# Side-chain changes in a minibinder against a bacterial ubiquitin-like domain-containing protein

Target sequence: MENDNGKEKADKDDNKIELEFVTTGGDLTDTFPENQPLHALKRQVMQRLGLDPSQADQFTVLRDGVELDESKKLSELGLTAGTVLFIERREVVKV

Starting minibinder, 84 residues: QAGLSPAERRKRLAIDAMRLYQALLEAGGDERAMEEVFRQFRRNGVDVAEVLAEGRRFYKSPAFRARFAELERRYRRFLEKEAQ

A model of the two together, with the target as the first chain:
């Protein structure tokens, strides 16, 4: 009789997805929690890559050259494992 | 060592396009500042015309595309001055 209970328990099956973030300060490939909003991950990635996270509002996240809705969770953005996301300055429109 | 895959090559071009875009935002109307950036990119072996073409293909939003059109105009003027 097989006891296969430990396999799922031992795995890190946190709702995570592998992504590559690309910035002028470097790139970072890692797994990220799907249940976190993109704006929070943007700040975390910026900090890890040496960009100033206090300026996060001046940066946008793009998939294939299209800006993503940063209020969405990763799970809500239709991303696939290995998706490349760019974090880069957007035009400063504010006054 | 084998050459880059097309996807990796496009990623490198997109990174360089992002760097040119950021430089344009920092330079604003300062054309000489942007000329120095173009000169630095070329000294580092970057084919600026190819980077700009990739930027035009990669970026979809009107704001980004307008900036790449401006970069292309400035690079054309830079090349004309360099031919002097």
């Amino acid at each position: 009789m097989e006891n296969d209970n430990g396999k799922e328990k031992a795995d890190k099956d946190d709702n995570k997805i592998e992504l590559e973030f690309v910035t002028t300060g470097g790139d970072l490939t890692d797994t990220f929690p799907e249940n976190q909003p993109l704006h929070a991950l943007k700040r975390q990635v910026m900090q890890r890559l040496g960009l100033d996270p206090s300026q996060a509002d001046q940066f946008t996240v793009l998939r294939d050259g299209v800006e993503l809705d940063e209020s969405k969770k990763l799970s809500e953005l239709g991303l696939t494992a290995g998706t490349v996301l760019f974090i880069e300055r957007r035009e400063v429109v504010k006054v | 060592q084998a050459g880059l895959s097309p996807a990796e090559r496009r990623k490198r071009l997109a990174i360089d396009a992002m760097r040119l875009y950021q430089a344009l935002l920092e330079a604003g109307g300062d054309e000489r500042a942007m000329e120095e950036v173009f000169r630095q990119f070329r000294r580092n072996g970057v084919d600026v015309a190819e980077v700009l073409a990739e930027g035009r293909r990669f970026y979809k939003s009107p704001a980004f595309r307008a900036r790449f059109a401006e970069l292309e105009r400035r690079y054309r003027r830079f090349l004309e001055k360099e031919a002097q």

The site on this ubiquitin-like domain-containing protein spanned several strands and loops. Hydrophobic target residues V22, L62, V84 and F86 lay among the acidic E20, D27, D64, E67, E88 and E91. The binder met them with helices 1, 3 and 4 and the loop after helix 3.

All complexes described here were computer models, and all binding outcomes were predicted from them, not measured. Each trial changed the best design so far, called the reference.

## Trial 1: K11R and A63I

Binder K11, on helix 1, formed a salt bridge with target E20, while A63, on helix 4, had no steady partner. Predicted affinity decreased sharply, and the variant could not be placed reliably. Arginine kept the positive charge and isoleucine added bulk, but the contacts did not explain the loss.

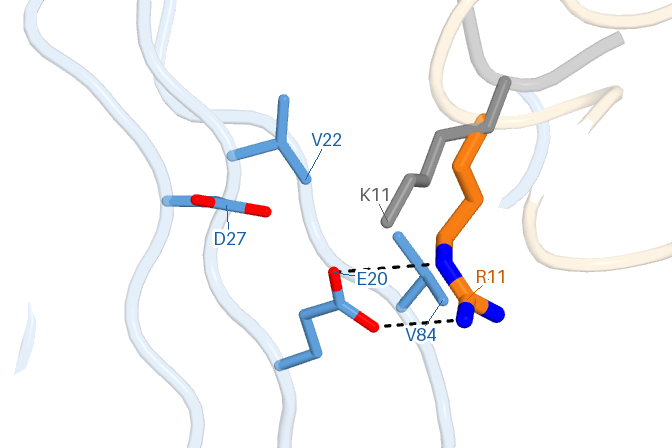
K11R is shown with the old side chain in gray, the new in orange, and target E20, V22, D27 and V84 in blue. Dashes in these pictures mark polar contacts in a single prediction; some don't hold up in repeat predictions, and the text doesn't count them.

## Trial 2: R19K and Y21V

On binder helix 1, R19 only grazed target T24, and Y21 brushed target E88 and E91. The variant was expected to be a weaker binder, and its position was uncertain. Both replacements were shorter, so reach may have mattered even at these marginal contacts.

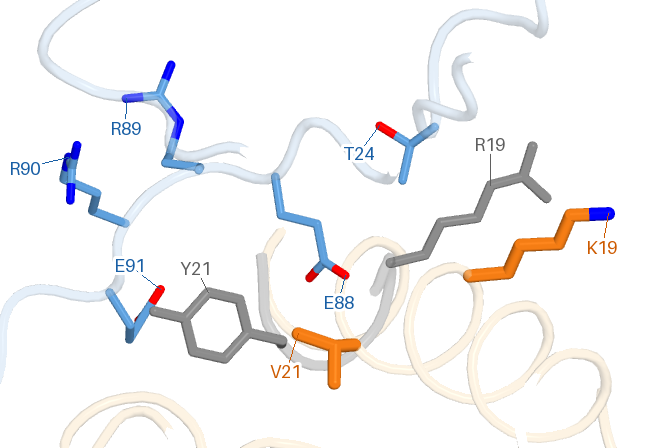
R19K and Y21V appear with target T24, E88 and E91.

## Trial 3: M18L and Q22E

Binder M18 lay across target V22, T23, T24, F86 and E88, and its helix 1 neighbor Q22 touched target T24 and R89. A large decrease in predicted affinity followed, with no dependable binding mode. Branched leucine may have fitted less well than flexible methionine, or glutamate may have been repelled by target E88.

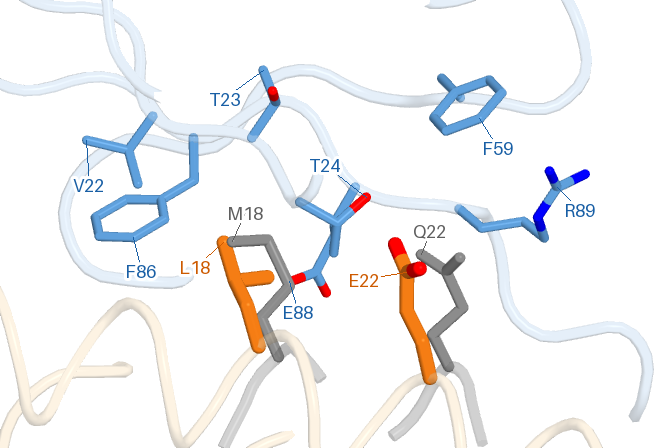
M18L and Q22E are drawn with target V22, T24, F86, E88 and R89.

## Trial 4: F58W and Y59A

F58, on binder helix 3, rested against target D64, G65 and F86. The adjoining loop residue Y59 touched target L62 and hydrogen-bonded to E88. Predicted affinity decreased greatly, and no clear complex emerged. Alanine removed both ring and hydroxyl, while tryptophan may have crowded the target loop.

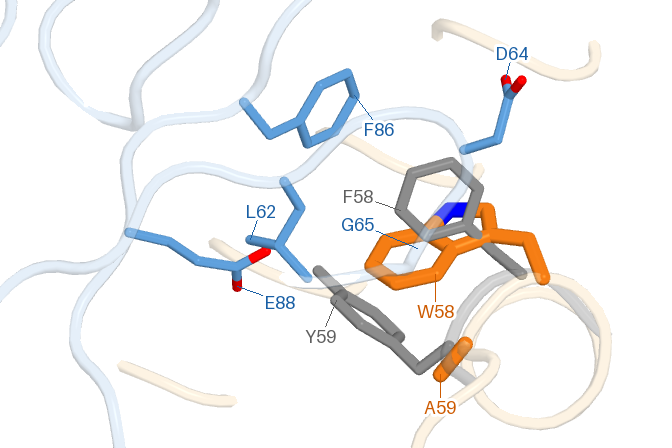
F58W and Y59A are overlaid on the reference pose beside target L62, G65, F86 and E88.

## Trial 5: F58L and Y59K

The same binder rings, which covered target F86 and L62, became leucine and lysine. This design was expected to be a much weaker binder. Its placement was unresolved, suggesting that a positive charge near target E88 could not make up for losing two aromatic surfaces.

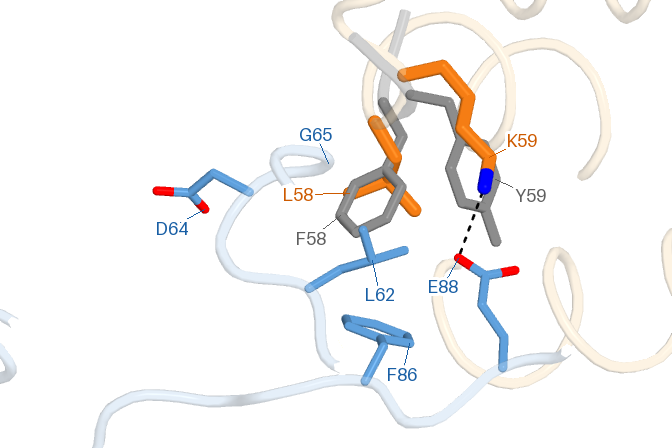
F58L and Y59K appear with target L62, G65, F86 and E88.

## Trial 6: Y59I and F64R

Binder Y59 and F64, the latter on helix 4, both leaned on target L62, and Y59 also bonded to target E88. Predicted affinity decreased steeply, leaving no trustworthy contacts to inspect. Isoleucine could not supply tyrosine's hydrogen bond, a plausible cost, though neither change was tested alone.

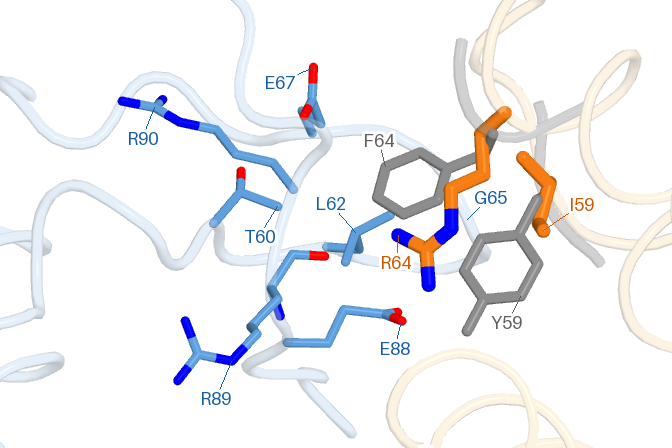
Y59I and F64R are superimposed on the reference pose near target L62, E67 and E88.

## Trial 7: R19S and Q22R

Binder R19 skimmed target T24, while Q22 sat against target T24 and R89. The pair was expected to make a far weaker binder, so the starting design remained the reference. No reliable pose was found. An arginine at position 22 may have been repelled by target R89, and serine gave up reach and charge.

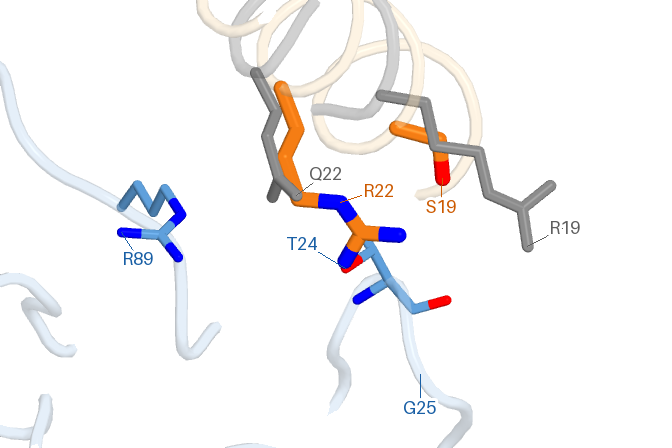
R19S and Q22R are laid onto the reference pose by target T24, G25 and R89.

## Trial 8: K11H and F64R

Binder K11 paired with target E20, and F64 touched target L62. Predicted affinity increased, and this variant became the reference.

H11 hydrogen-bonded to target E20 and touched V84, while R64 formed salt bridges with target E88 and E91. Binder R19 also gained a hydrogen bond to the backbone of target T23. Matching the acidic patch probably helped, although the credit could not be divided. Since F64R was tolerated here, Y59I became the likelier cause of the loss in trial 6.

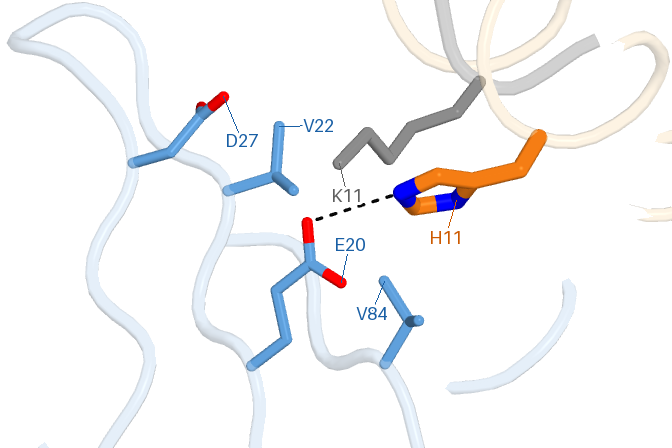
K11H is shown with target E20, V22, D27 and V84.

## Trial 9: R19E and K60H

Binder R19 now bonded to the target T23 backbone and paired with D27. In the binder loop, K60 lay along target G65 and V66, sharing a backbone hydrogen bond with G65. Predicted affinity decreased markedly, and the pose became uncertain. Charge reversal probably set E19 against target D27, and histidine may have followed the target loop less well.

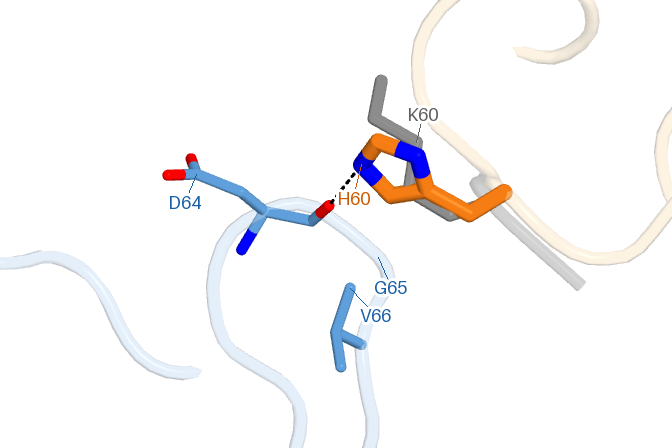
K60H appears beside target D64, G65 and V66.

## Trial 10: Q22E and F58Q

Binder Q22 touched target T24, E88 and R89 and hydrogen-bonded to the R89 backbone, while F58 covered target D64, G65 and F86. The result was expected to be a much weaker binder and had no well-defined placement. Glutamate lacked glutamine's hydrogen-bond donor, and Q58 lacked a hydrophobic ring. Either loss could have been responsible.

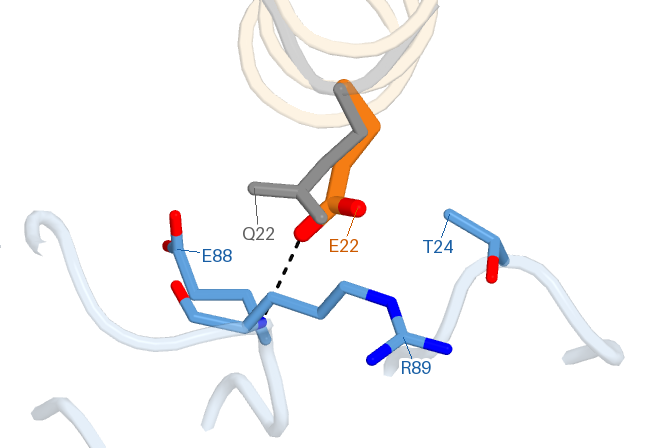
Q22E is drawn with target T24, E88 and R89.

## Trial 11: M18T and A63V

Binder M18 spanned target V22, T23, F86 and E88, whereas A63 made no lasting contact. Predicted affinity decreased substantially, with no convincing complex. Short, polar threonine probably covered the hydrophobic patch poorly, although extra bulk at position 63 had also accompanied the loss in trial 1.

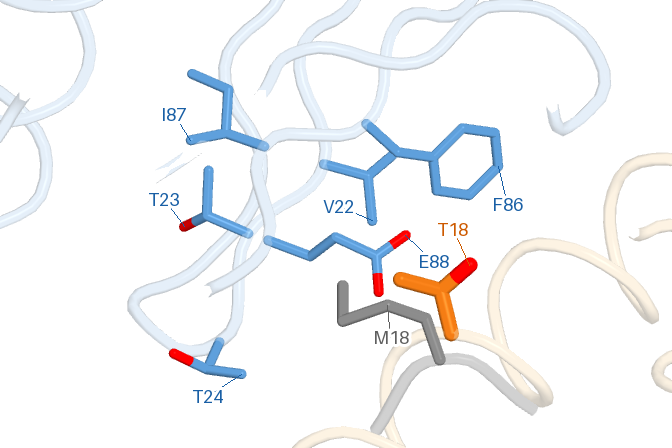
M18T is shown among target V22, T23, F86 and E88.

## Trial 12: A14G and R64L

A14, on binder helix 1, touched target F86, and R64 bridged target E88 and E91. A far weaker binder was predicted, and its orientation was unclear. Glycine removed a packing methyl group and may have loosened the helix, while leucine offered the glutamates no polar partner.

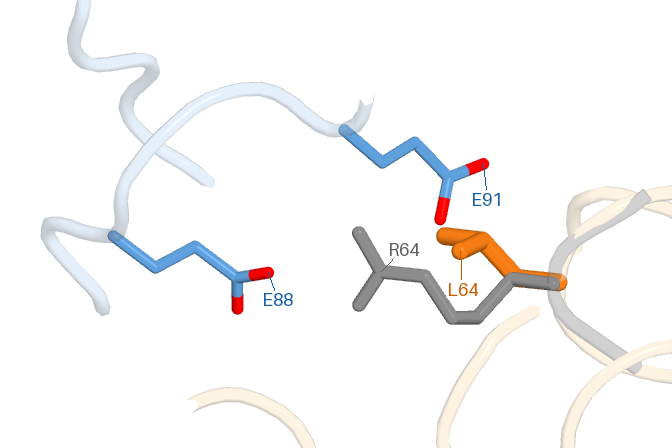
R64L is overlaid on the reference pose with target E88 and E91.

## Trial 13: Y21R and Q22M

Binder Y21 hydrogen-bonded to target E91, and Q22 to the backbone of target R89. Predicted affinity decreased, so the trial 8 design remained the reference.

R21 formed salt bridges with target E88 and E91 and bonded to the R89 backbone, and binder R64 gained a bridge to target E67. M22 still touched target T24, E88 and R89 but made no hydrogen bond. Putting a nonpolar side chain in that polar setting may have outweighed the new charge pairs.

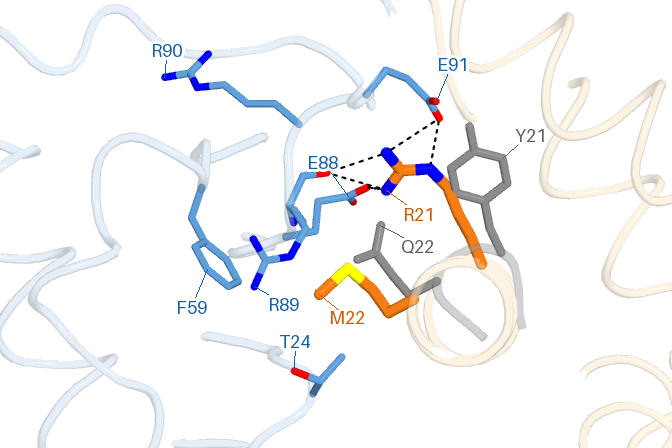
Y21R and Q22M appear with target T24, E88, R89 and E91.

## Trial 14: H11K and Y21R

Binder H11 bonded to target E20 and touched V84, while Y21 bonded to target E91. This variant was expected to be a stronger binder, and both changes were carried forward.

K11 restored the salt bridge to target E20 and kept the V84 contact. R21 again paired with target E88 and E91, and binder R64 reached target E67. Better charge matching was the likely reason. The contrast with trial 13 could have come from keeping Q22, restoring K11, or both.

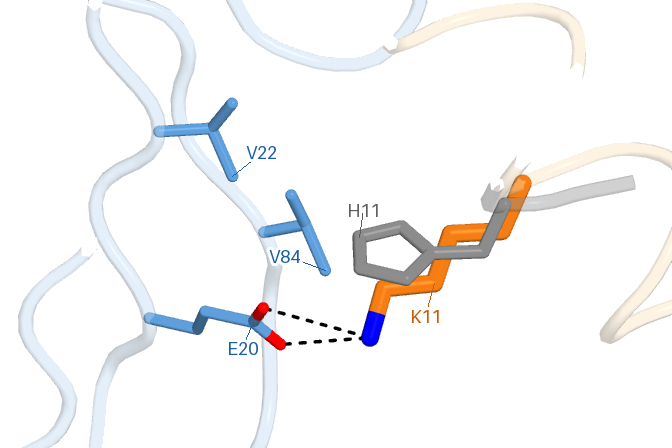
H11K is drawn beside target E20, V22 and V84.

## Trial 15: K11R and Q22R

Binder K11 engaged target E20 and V84, and Q22 met target T24, E88 and the R89 backbone. Predicted affinity decreased sharply.

R11 preserved lysine's contacts. R22 still touched target T24 but lost the backbone bond and brought its positive charge close to target R89. Binder R64 also stopped packing against target E67. Repulsion at position 22 was the clearest explanation, although K11R had appeared in an earlier loss too.

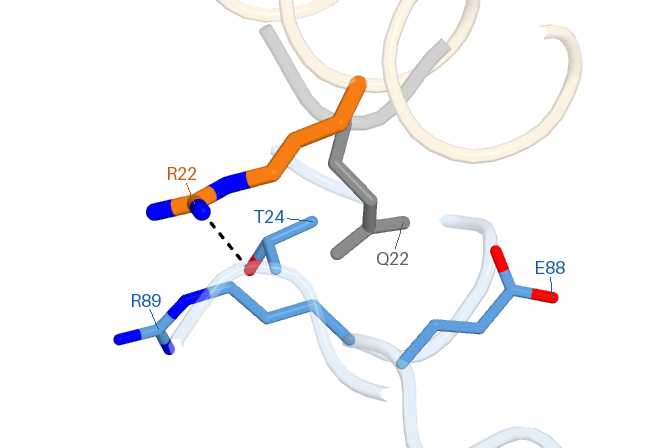
Q22R is shown with target T24, E88 and R89.

## Trial 16: K60R and R64Y

Binder K60 shared a backbone bond with target G65 and touched V66. R64 lay against target L62 and formed salt bridges with E67 and E88. Predicted affinity increased, making this the new reference.

R60 kept the backbone bond and contacted both target G65 and V66. Y64 hydrogen-bonded to target E67 and the E91 backbone while resting against R90 and E91. Binder R21 gained a bond to the target R89 backbone, and binder R67 settled against target E91. Tyrosine's combination of ring and hydroxyl may have repaid the lost charge, though R60 could also have contributed.

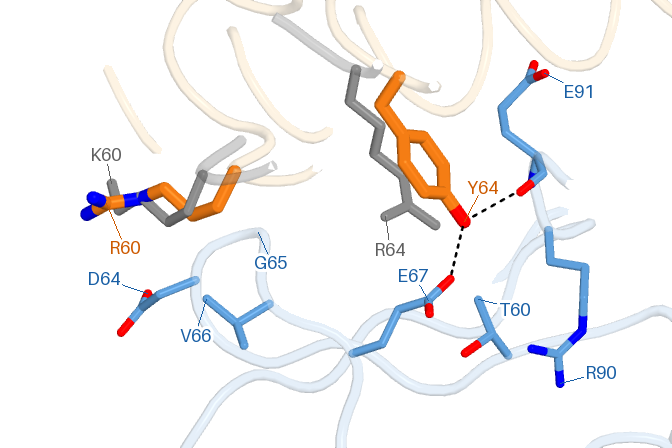
K60R and R64Y appear with target G65, V66, E67, R90 and E91.

## Trial 17: K11F and R67L

Binder K11 formed a salt bridge with target E20, and R67, on helix 4, formed one with target E91. The variant was expected to be a much weaker binder and was not kept. It had no dependable pose, probably because hydrophobic side chains could sustain neither charge pair.

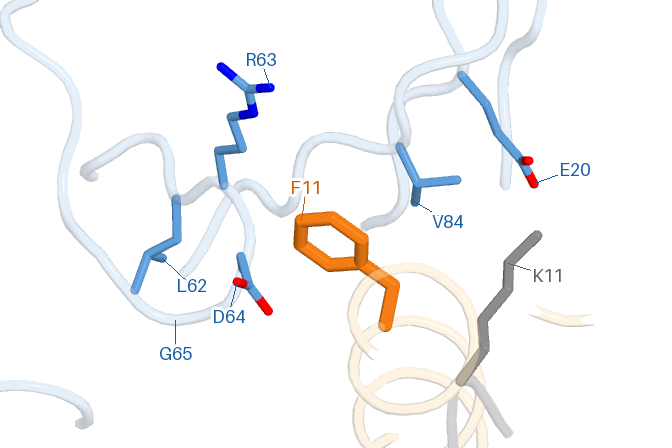
K11F is drawn with target E20, L62, D64 and V84.

## The resulting design

The best design came from trial 16 and was expected to be a far stronger binder than the start. It carried Y21R, K60R and F64Y, with position 11 back at lysine, and its interface was modeled with confidence.

Final sequence: QAGLSPAERRKRLAIDAMRLRQALLEAGGDERAMEEVFRQFRRNGVDVAEVLAEGRRFYRSPAYRARFAELERRYRRFLEKEAQ

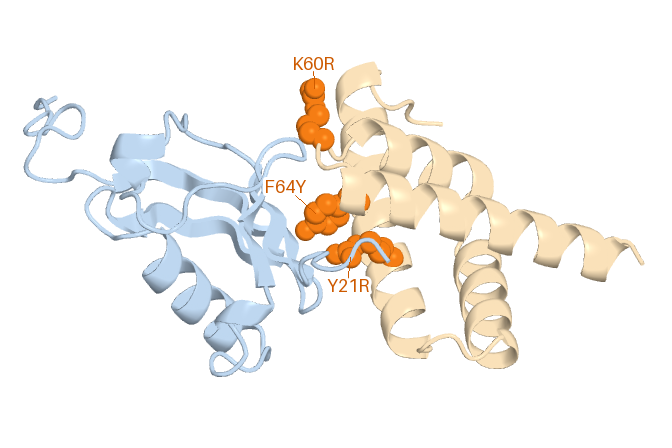
The final complex shows the target in pale blue and the binder in pale orange, with side chains that differ from the start as orange spheres.

## What this target wants from a binder

The predictions favored a hydrophobic center, with binder A14, I15, M18 and F58 over target F86 and its neighbors, and Y59 joining target L62 to E88. Around it, they favored long, positive side chains facing acids: binder K11 at target E20, R19 at D27, R21 at E88 and E91, and R67 at E91. They also favored neutral, polar glutamine at binder position 22, arginine or lysine at 60 along the target loop, and a large hydrogen-bonding residue at 64, where the best design had tyrosine.

The predictions disfavored designs that replaced binder M18, F58 or Y59, put either charge at 22, altered R19, or traded salt bridges for purely hydrophobic residues. Glycine at 14 and added bulk at 63 also appeared only alongside decreases in predicted affinity. Because every trial combined two changes, these preferences for single positions remained inferences.